# A review of minibinder variants against ecotin

The starting design was a helical minibinder of 63 residues, and it could not be placed on its target with any confidence. That target was ecotin, a bacterial inhibitor of serine proteases.

Target sequence: MKALLIAAGVAALSSTAMAAKLDEKVPYPKADAGFTRQVIHLPKQDAEDAFKVEIIAGKTLEADCNQQRLGGELEEHTLEGWGYSYYRLDKVSGPMSTMMACPGQKKEQRFIPVVGEGFLLCYNSKLPIVVYAPKDVEVRYRIWSASEKVEKAVSE

Starting binder sequence: QLESLFLEFKRRFRNTSSYQFFWLLYGAVLRGRPEEYAALIDMFDDAESKRYAEEMIEAKLSQ

Structure prediction before any mutation:
Amino acid sequence: MKALLIAAGVAALSSTAMAAKLDEKVPYPKADAGFTRQVIHLPKQDAEDAFKVEIIAGKTLEADCNQQRLGGELEEHTLEGWGYSYYRLDKVSGPMSTMMACPGQKKEQRFIPVVGEGFLLCYNSKLPIVVYAPKDVEVRYRIWSASEKVEKAVSE
Amino acid sequence: QLESLFLEFKRRFRNTSSYQFFWLLYGAVLRGRPEEYAALIDMFDDAESKRYAEEMIEAKLSQ
Repeated sequence: MKALLIAAGVAALSSTAMAAKLDEKVPYPKADAGFTRQVIHLPKQDAEDAFKVEIIAGKTLEADCNQQRLGGELEEHTLEGWGYSYYRLDKVSGPMSTMMACPGQKKEQRFIPVVGEGFLLCYNSKLPIVVYAPKDVEVRYRIWSASEKVEKAVSE
Repeated sequence: QLESLFLEFKRRFRNTSSYQFFWLLYGAVLRGRPEEYAALIDMFDDAESKRYAEEMIEAKLSQ
């Protein structure tokens, strides 16, 4: 077994399926007022079970040296009668912040992530990832890959 | 029959791409769209899960 980080598919992402569209025959709902429907199309990879997709939702806010986080849950829904999944981030709480003194530091615009459950998804290039989020929430994603080597535990 | 195959599939393949494809196939069965079955079965990459999906279709057709 080899640590083939090259199988991470990073190179394949550079040629991403730009402007791929949702299949119009699948009745994904339109976004509700105050929401957007954002879509991720993943490139094909060998051994996709070795990858995960991290959904990174957040807002760009003015922040100082303190660490800030938003809170929320990415909930999976199934399109009734069809079986396709879609995801909703209905409520975003916060921000929550550490309380350090920040002498002499100017505030900067910073992307503040939503932290919670449901943001780590299967890698499946045959299906879109459809996310509904509030209009002021940006949705990004990152690909995780597993090492190929599987190690044994040690009895102690 | 169909319900028991679905439950077994859910138990064994939850949180996998095969589970996502199984939901699509189940949807097509509920909508009565046999012309979609072959294409949906071809989406499965895992031979074991594909066999279970084929068994589900066969069970439906025998009704």

All structures and outcomes described here were predicted by computation, and none was measured in an experiment. Each variant was made from the running best, initially the starting design, and compared with it. Substituted residues always belong to the binder, and target residues are identified as ecotin's.

## Variant 1: Glu21 and Glu24

Glutamate went in place of both Phe21 and Leu24 in helix 2, where no contacts could yet be assigned. The variant ranked lower. Its placement was also uncertain, though trading hydrophobic side chains for charges may have removed useful packing surface.

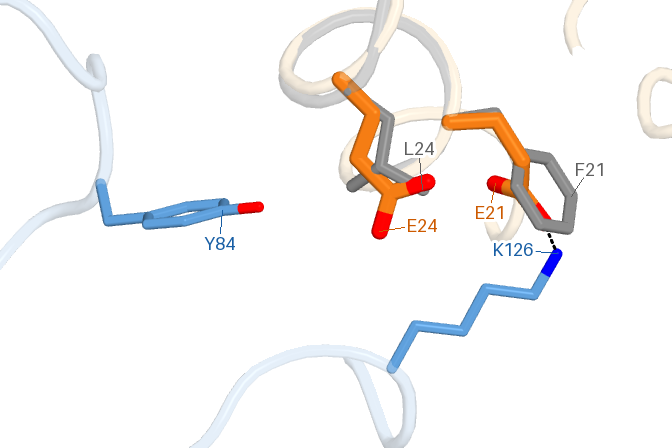
Glutamate in place of Phe21 and Leu24 near ecotin's Tyr84 and Lys126, with the old binder overlaid on the new pose, old side chains gray, new ones orange and target residues blue. Dashes in these pictures mark polar contacts in a single prediction; some don't hold up in repeat predictions, and the text doesn't count them.

## Variant 2: His15, Arg17 and Tyr20

This variant carried histidine in place of loop residue Asn15, with arginine in place of Ser17 and tyrosine in place of Gln20 in helix 2. Predicted affinity fell. No reliable pose emerged to explain why.

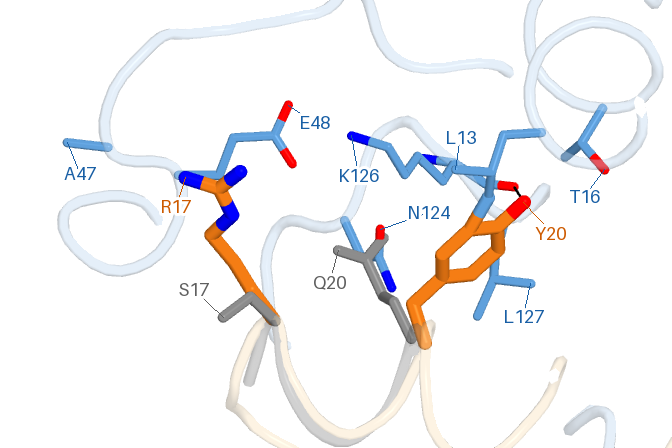
Tyrosine in place of Gln20 and arginine in place of Ser17, overlaid near ecotin's Asn124, Lys126 and Leu127.

## Variant 3: Asn24 and Gln43

Asparagine in place of Leu24 and glutamine in place of Met43 put polar amides on helices 2 and 3. The pair was computed to be unfavorable. Lost hydrophobic surface was a possible cause, but the interface remained undefined.

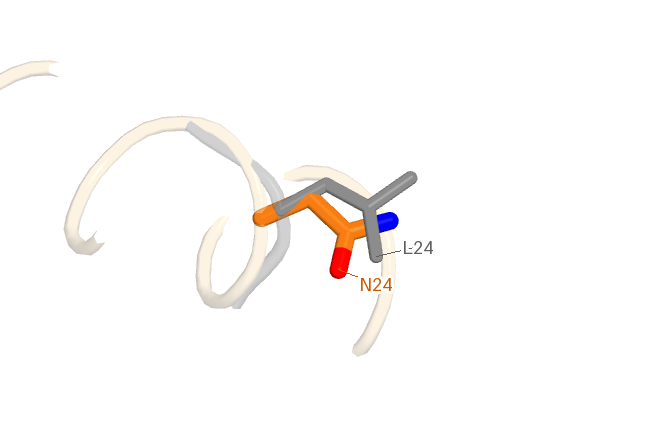
Asparagine in place of Leu24 in an overlay, with no ecotin residue near enough to draw.

## Variant 4: Lys31

Lysine in place of Arg31 kept a positive charge on helix 2. The ranking was about the same, and the substitution was not retained. Lys31 lay against ecotin's Gly81, a contact that brought no evident advantage.

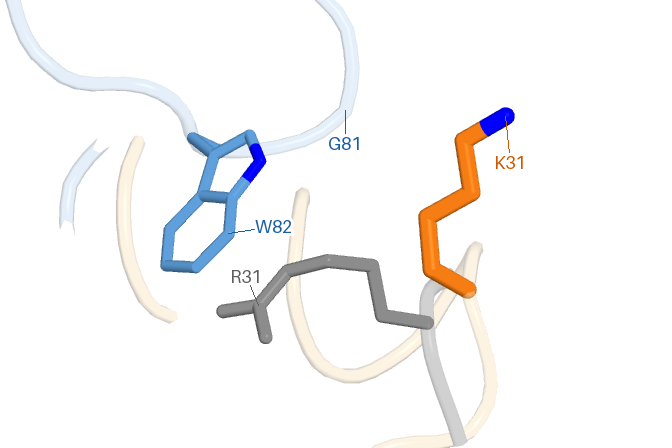
Lysine in place of Arg31 beside ecotin's Gly81 and Trp82.

## Variant 5: Asn21, Met24 and Glu43

Three hydrophobic residues changed, with asparagine in place of Phe21, methionine in place of Leu24 and glutamate in place of Met43. The result ranked lower. Without a dependable pose, the loss could not be traced to any contact.

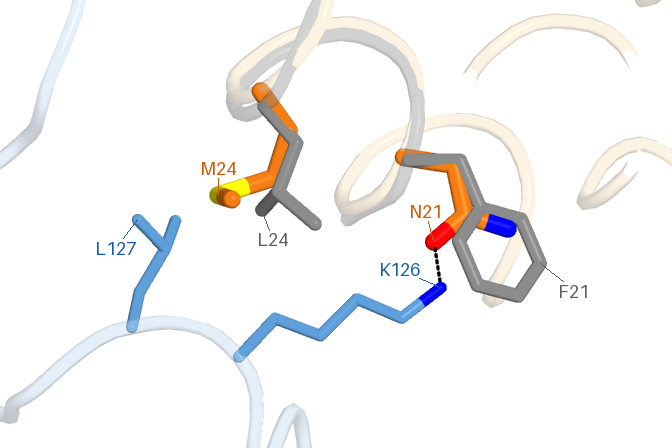
Methionine in place of Leu24 and asparagine in place of Phe21, overlaid near ecotin's Lys126 and Leu127.

## Variant 6: Tyr27

Tyrosine in place of Gly27 added a large ring to helix 2. Predicted affinity hardly moved and the placement stayed unresolved, so the starting design was kept.

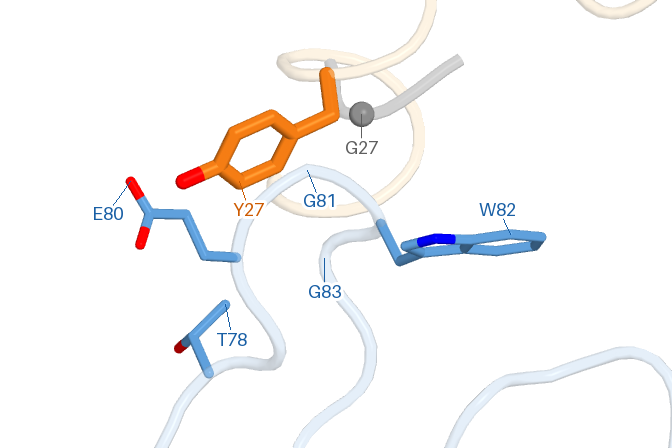
Tyrosine in place of Gly27 near ecotin's Thr78 and Glu80 through Gly83.

## Variant 7: Tyr16 and Phe17

Tyrosine in place of Thr16 and phenylalanine in place of Ser17 enlarged two small polar residues where a loop enters helix 2. This was computed to be unfavorable, with no trustworthy contacts to suggest a reason.

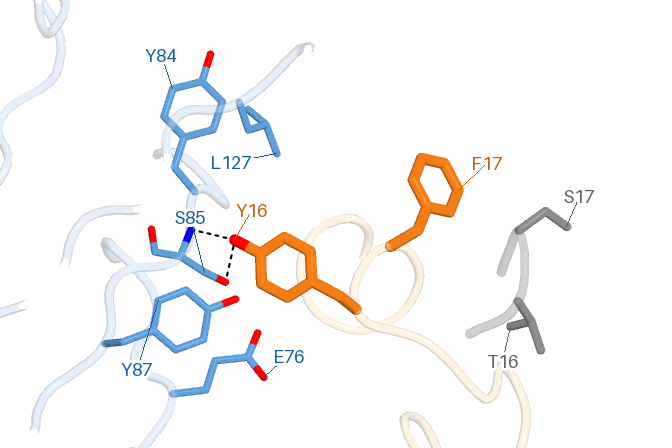
Tyrosine in place of Thr16 and phenylalanine in place of Ser17, overlaid near ecotin's Tyr84, Tyr87 and Leu127.

## Variant 8: Asp16, Asn24 and Leu31

Aspartate in place of Thr16 accompanied asparagine in place of Leu24 and leucine in place of Arg31. Predicted affinity fell, and the pose remained doubtful. Asn24 was shared with variant 3, which cast suspicion on it without isolating it.

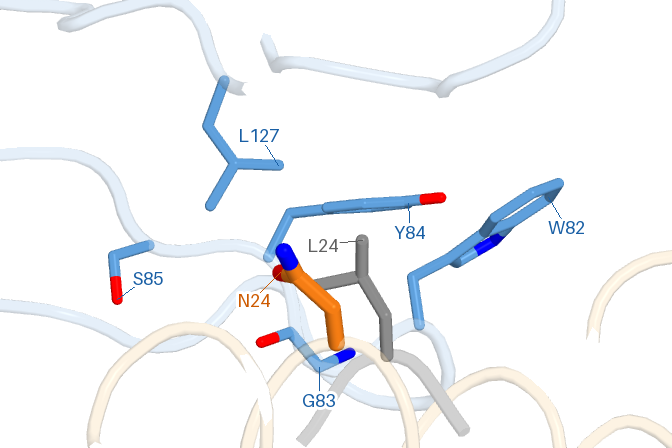
Asparagine in place of Leu24 near ecotin's Gly83, Tyr84 and Leu127.

## Variant 9: Tyr31 and Gln42

Tyrosine in place of Arg31 and glutamine in place of Asp42 removed a charge each from helices 2 and 3. The variant ranked roughly level with the running best. It had no settled pose and was set aside.

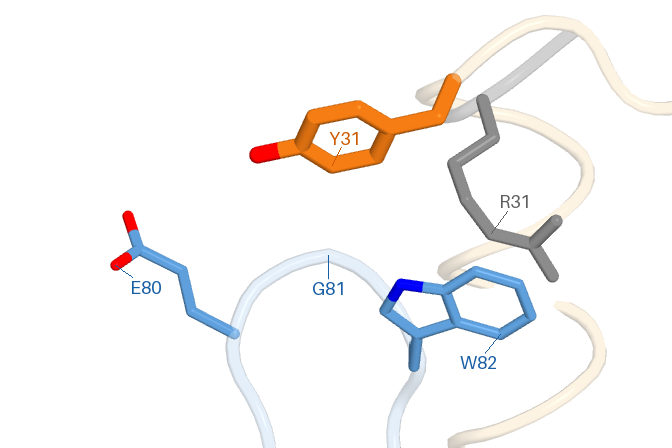
Tyrosine in place of Arg31 near ecotin's Glu80, Gly81 and Trp82.

## Variant 10: Trp16, Ser24 and Glu45

Two loop substitutions, tryptophan in place of Thr16 and glutamate in place of Asp45, came with serine in place of Leu24. Together they were computed to be unfavorable. The pose was again unreliable, though the result fitted a cost for polarity at position 24.

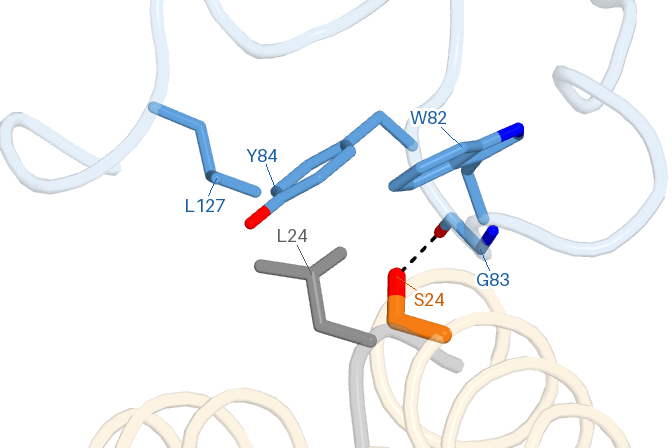
Serine in place of Leu24 near ecotin's Trp82, Gly83, Tyr84 and Leu127.

## Variant 11: Ile21 and Ile24

Isoleucine went in place of both Phe21 and Leu24, neither of which had assignable contacts. The variant ranked higher and became the running best.

The binder now had a defined pose, with Ile21 against ecotin's Leu127 and Ile24 against ecotin's Gly83, Tyr84 and Leu127. Isoleucine is hydrophobic and branches close to the backbone, a shape that probably suited this largely nonpolar patch. Neither substitution was tested alone.

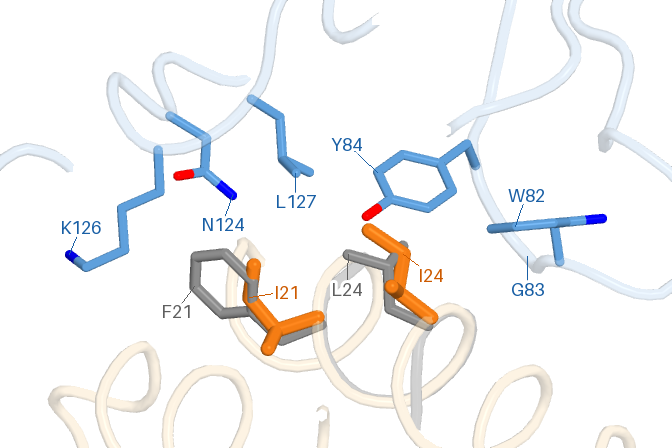
Isoleucine in place of Phe21 and Leu24 beside ecotin's Gly83, Tyr84, Lys126 and Leu127.

## Variant 12: Asn23, Phe31 and Asp43

This variant put asparagine in place of Trp23, phenylalanine in place of Arg31 and aspartate in place of Met43. On helix 2, Trp23 had covered ecotin's Thr78 and Gly83, while Arg31 had touched ecotin's Gly81 and Trp82 and hydrogen-bonded to that glycine's backbone. Met43 had rested on ecotin's Lys126. Predicted affinity rose sharply, and all three substitutions were carried forward.

Asn23, Phe31 and Asp43 kept contact with ecotin's Gly83, Gly81 and Lys126, respectively. The binder's loop residue Arg33 took over the backbone hydrogen bond and the packing on ecotin's Trp82, and Ile21 reached ecotin's Lys126. Removing the bulky tryptophan or engaging Arg33 may have improved the fit, but the credit could not be divided.

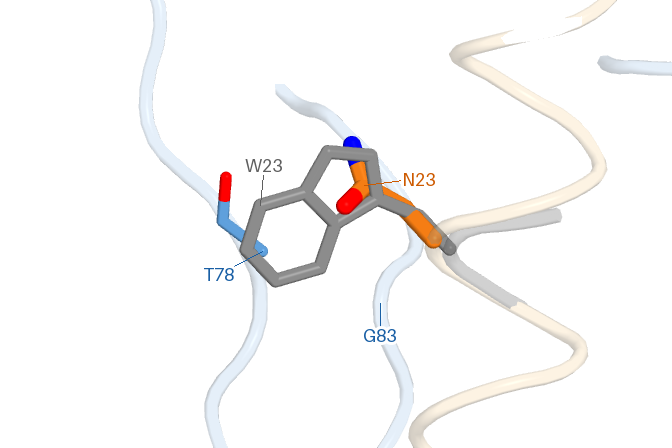
Asparagine in place of Trp23 beside ecotin's Thr78 and Gly83.

## Variant 13: Gly20, Tyr33 and Glu43

Glycine went in place of Gln20, tyrosine in place of Arg33 and glutamate in place of Asp43. Gln20 had hydrogen-bonded to ecotin's Asn124 and touched its Leu127, Arg33 had held ecotin's Gly81 and Trp82, and Asp43 had met ecotin's Lys126. The variant ranked far lower.

It could no longer be placed reliably. Losing hydrogen bonds at both ends of helix 2 was a plausible cause, and glycine may also have destabilized the helix.

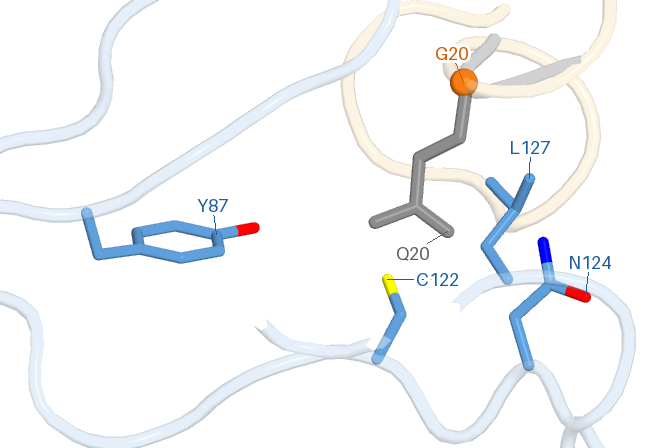
Glycine in place of Gln20, laid onto the earlier pose near ecotin's Tyr87, Cys122, Asn124 and Leu127.

## Variant 14: Lys23

Lysine went in place of Asn23, which had contacted only ecotin's Gly83. The substitution was computed to be favorable and joined the running best.

Lys23 kept that contact, formed a salt bridge with ecotin's Glu76 and hydrogen-bonded to its Thr78 and Ser85. The long, positively charged side chain apparently reached polar strand residues that asparagine could not, outweighing the loss of Gln20's packing on ecotin's Leu127.

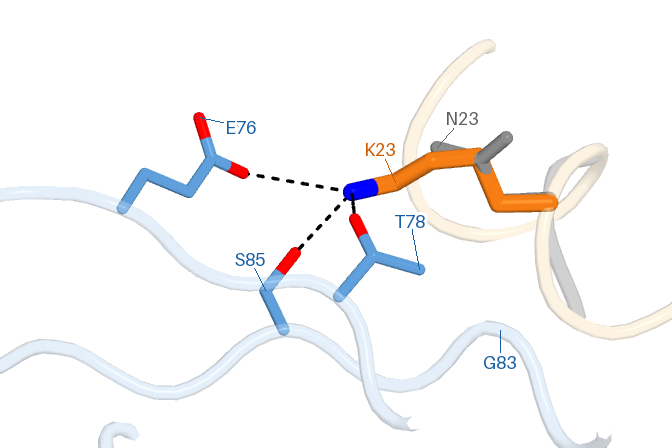
Lysine in place of Asn23 among ecotin's Glu76, Thr78, Gly83 and Ser85.

## Variant 15: Lys31 and Met43

Lysine in place of Phe31 was paired with methionine in place of Asp43. The old residues had leaned on ecotin's Gly81 and Lys126, respectively. Predicted affinity rose, and both substitutions were kept.

Those contacts persisted, and Met43 also reached ecotin's Leu127, while Ile21 lost its packing on ecotin's Lys126 and Leu127. Methionine's flexible nonpolar chain may have covered this patch better than aspartate, although Lys31 could also have contributed.

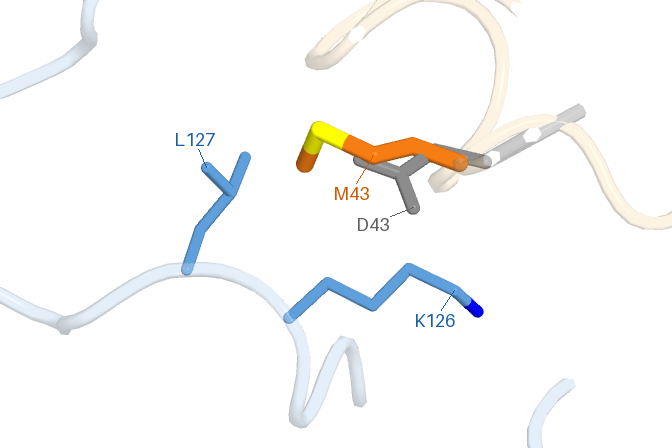
Methionine in place of Asp43 beside ecotin's Lys126 and Leu127.

## Variant 16: Ile15, Thr21 and Trp24

Isoleucine went in place of Asn15, threonine in place of Ile21 and tryptophan in place of Ile24. Asn15 had only grazed ecotin's Cys122, and Ile21 its Asn124, Lys126 and Leu127, whereas Ile24 had sat against its Gly83, Tyr84 and Leu127. The combination was computed to be strongly unfavorable.

No dependable pose survived. Tryptophan may have been too large for the space at position 24, though its effect was not isolated.

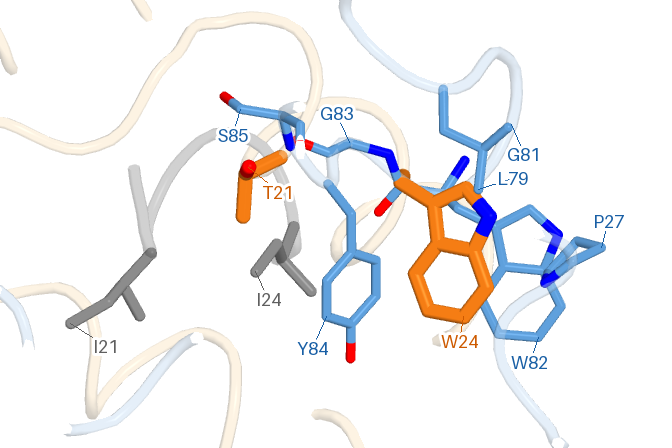
Tryptophan in place of Ile24 and threonine in place of Ile21, laid onto the earlier pose near ecotin's Gly81 through Ser85.

## Variant 17: Leu24, Tyr27 and Gln43

This variant had leucine in place of Ile24, tyrosine in place of Gly27 and glutamine in place of Met43. Ile24 and Met43 had shared ecotin's Leu127, and Gly27 had just brushed its Gly81 and Trp82. Predicted affinity fell steeply.

Leu24 and Gln43 both lost ecotin's Leu127, although Gln20 and Ile21 now touched it. Tyr27 spread over ecotin's Glu80 through Gly83, and Arg33 lost ecotin's Trp82. The added contacts apparently did not replace those lost. Tyr27 alone had been neutral in variant 6, but that binder had no defined interface to disturb.

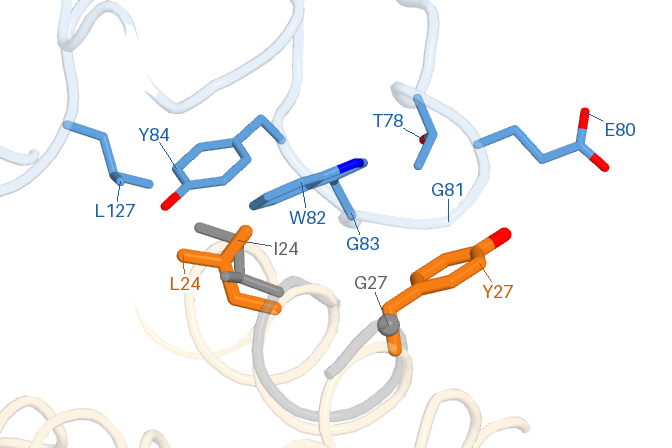
Leucine in place of Ile24 and tyrosine in place of Gly27 near ecotin's Glu80 through Tyr84 and Leu127.

## Variant 18: Arg24

Arginine went in place of Ile24, the residue lying against ecotin's Gly83, Tyr84 and Leu127. This variant ranked far below the running best.

Of those partners, Arg24 kept only Tyr84. Met43 also lost ecotin's Leu127, while Gln20 gained it and shifted its hydrogen bonding from ecotin's Asn124 to ecotin's Glu76 and Ser85. A long, charged side chain probably fitted the nonpolar patch poorly and unsettled its neighbors.

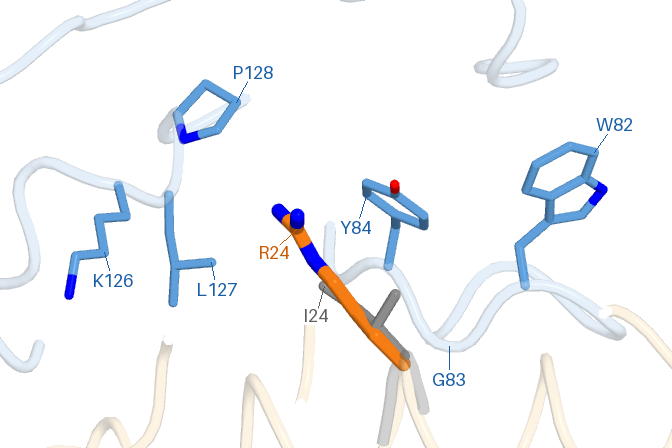
Arginine in place of Ile24 near ecotin's Gly83, Tyr84, Leu127 and Pro128.

## Variant 19: Leu15 and Asn31

Leucine went in place of Asn15, which had lightly touched ecotin's Cys122, and asparagine in place of Lys31, which had rested on ecotin's Gly81. Predicted affinity was essentially unchanged, and neither substitution was adopted.

Leu15 only skimmed ecotin's Lys52 and Cys122. Asn31 stayed against ecotin's Gly81 and hydrogen-bonded to its backbone, perhaps gaining little over bonding to water.

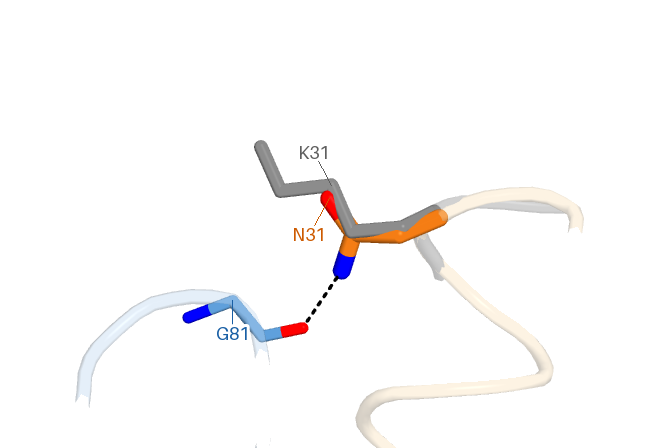
Asparagine in place of Lys31 beside ecotin's Gly81.

## The final design

Variant 15 was the best overall and ranked far higher than the start, with a confidently predicted interface. It carried isoleucine in place of Phe21 and Leu24, and lysine in place of Trp23 and Arg31. Position 43 had returned to its original methionine.

Final binder sequence: QLESLFLEFKRRFRNTSSYQIFKILYGAVLKGRPEEYAALIDMFDDAESKRYAEEMIEAKLSQ

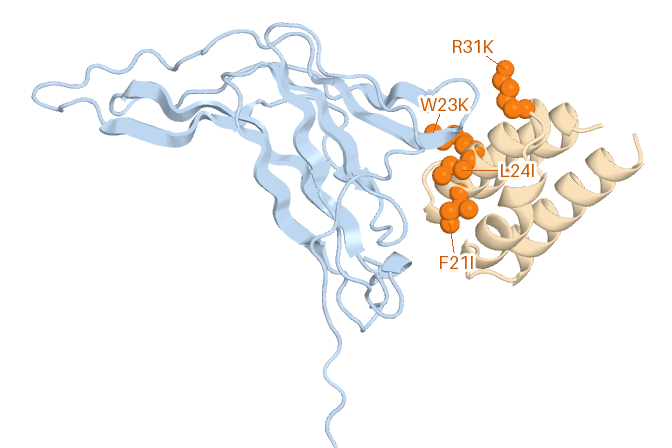
The final complex, with ecotin pale blue, the binder pale orange and side chains that differ from the start as orange spheres.

## What ecotin wants from a binder

The predictions favored a compact hydrophobic center, with isoleucine at binder position 24 against ecotin's Gly83, Tyr84 and Leu127, and methionine at 43 against ecotin's Lys126 and Leu127. Beside it, they favored a long, positive side chain at 23, where lysine reached ecotin's Glu76, Thr78 and Ser85. Positions 23 and 24 had the clearest evidence, since single substitutions at each changed the ranking.

Polar contacts surrounded this center. Gln20 hydrogen-bonded to ecotin's Asn124, with Ser17 packed against the same residue. Arg33 held the backbone of ecotin's Gly81 and lay on its Trp82, and Asp45 formed a salt bridge with ecotin's Lys126. None of these binder residues was varied alone. Position 31 appeared tolerant, and Ile21 ended with only marginal contact.

The predictions weighed against arginine at 24 and, less directly, against other polar or very bulky residues there. Even leucine could not be assumed to replace isoleucine. They also disfavored the combinations that removed Gln20 and Arg33 or added bulk at 27 while altering the hydrophobic center. Overall, they favored keeping Ile24 and Met43 together on ecotin's Leu127, with Lys23 and the surrounding hydrogen bonds intact.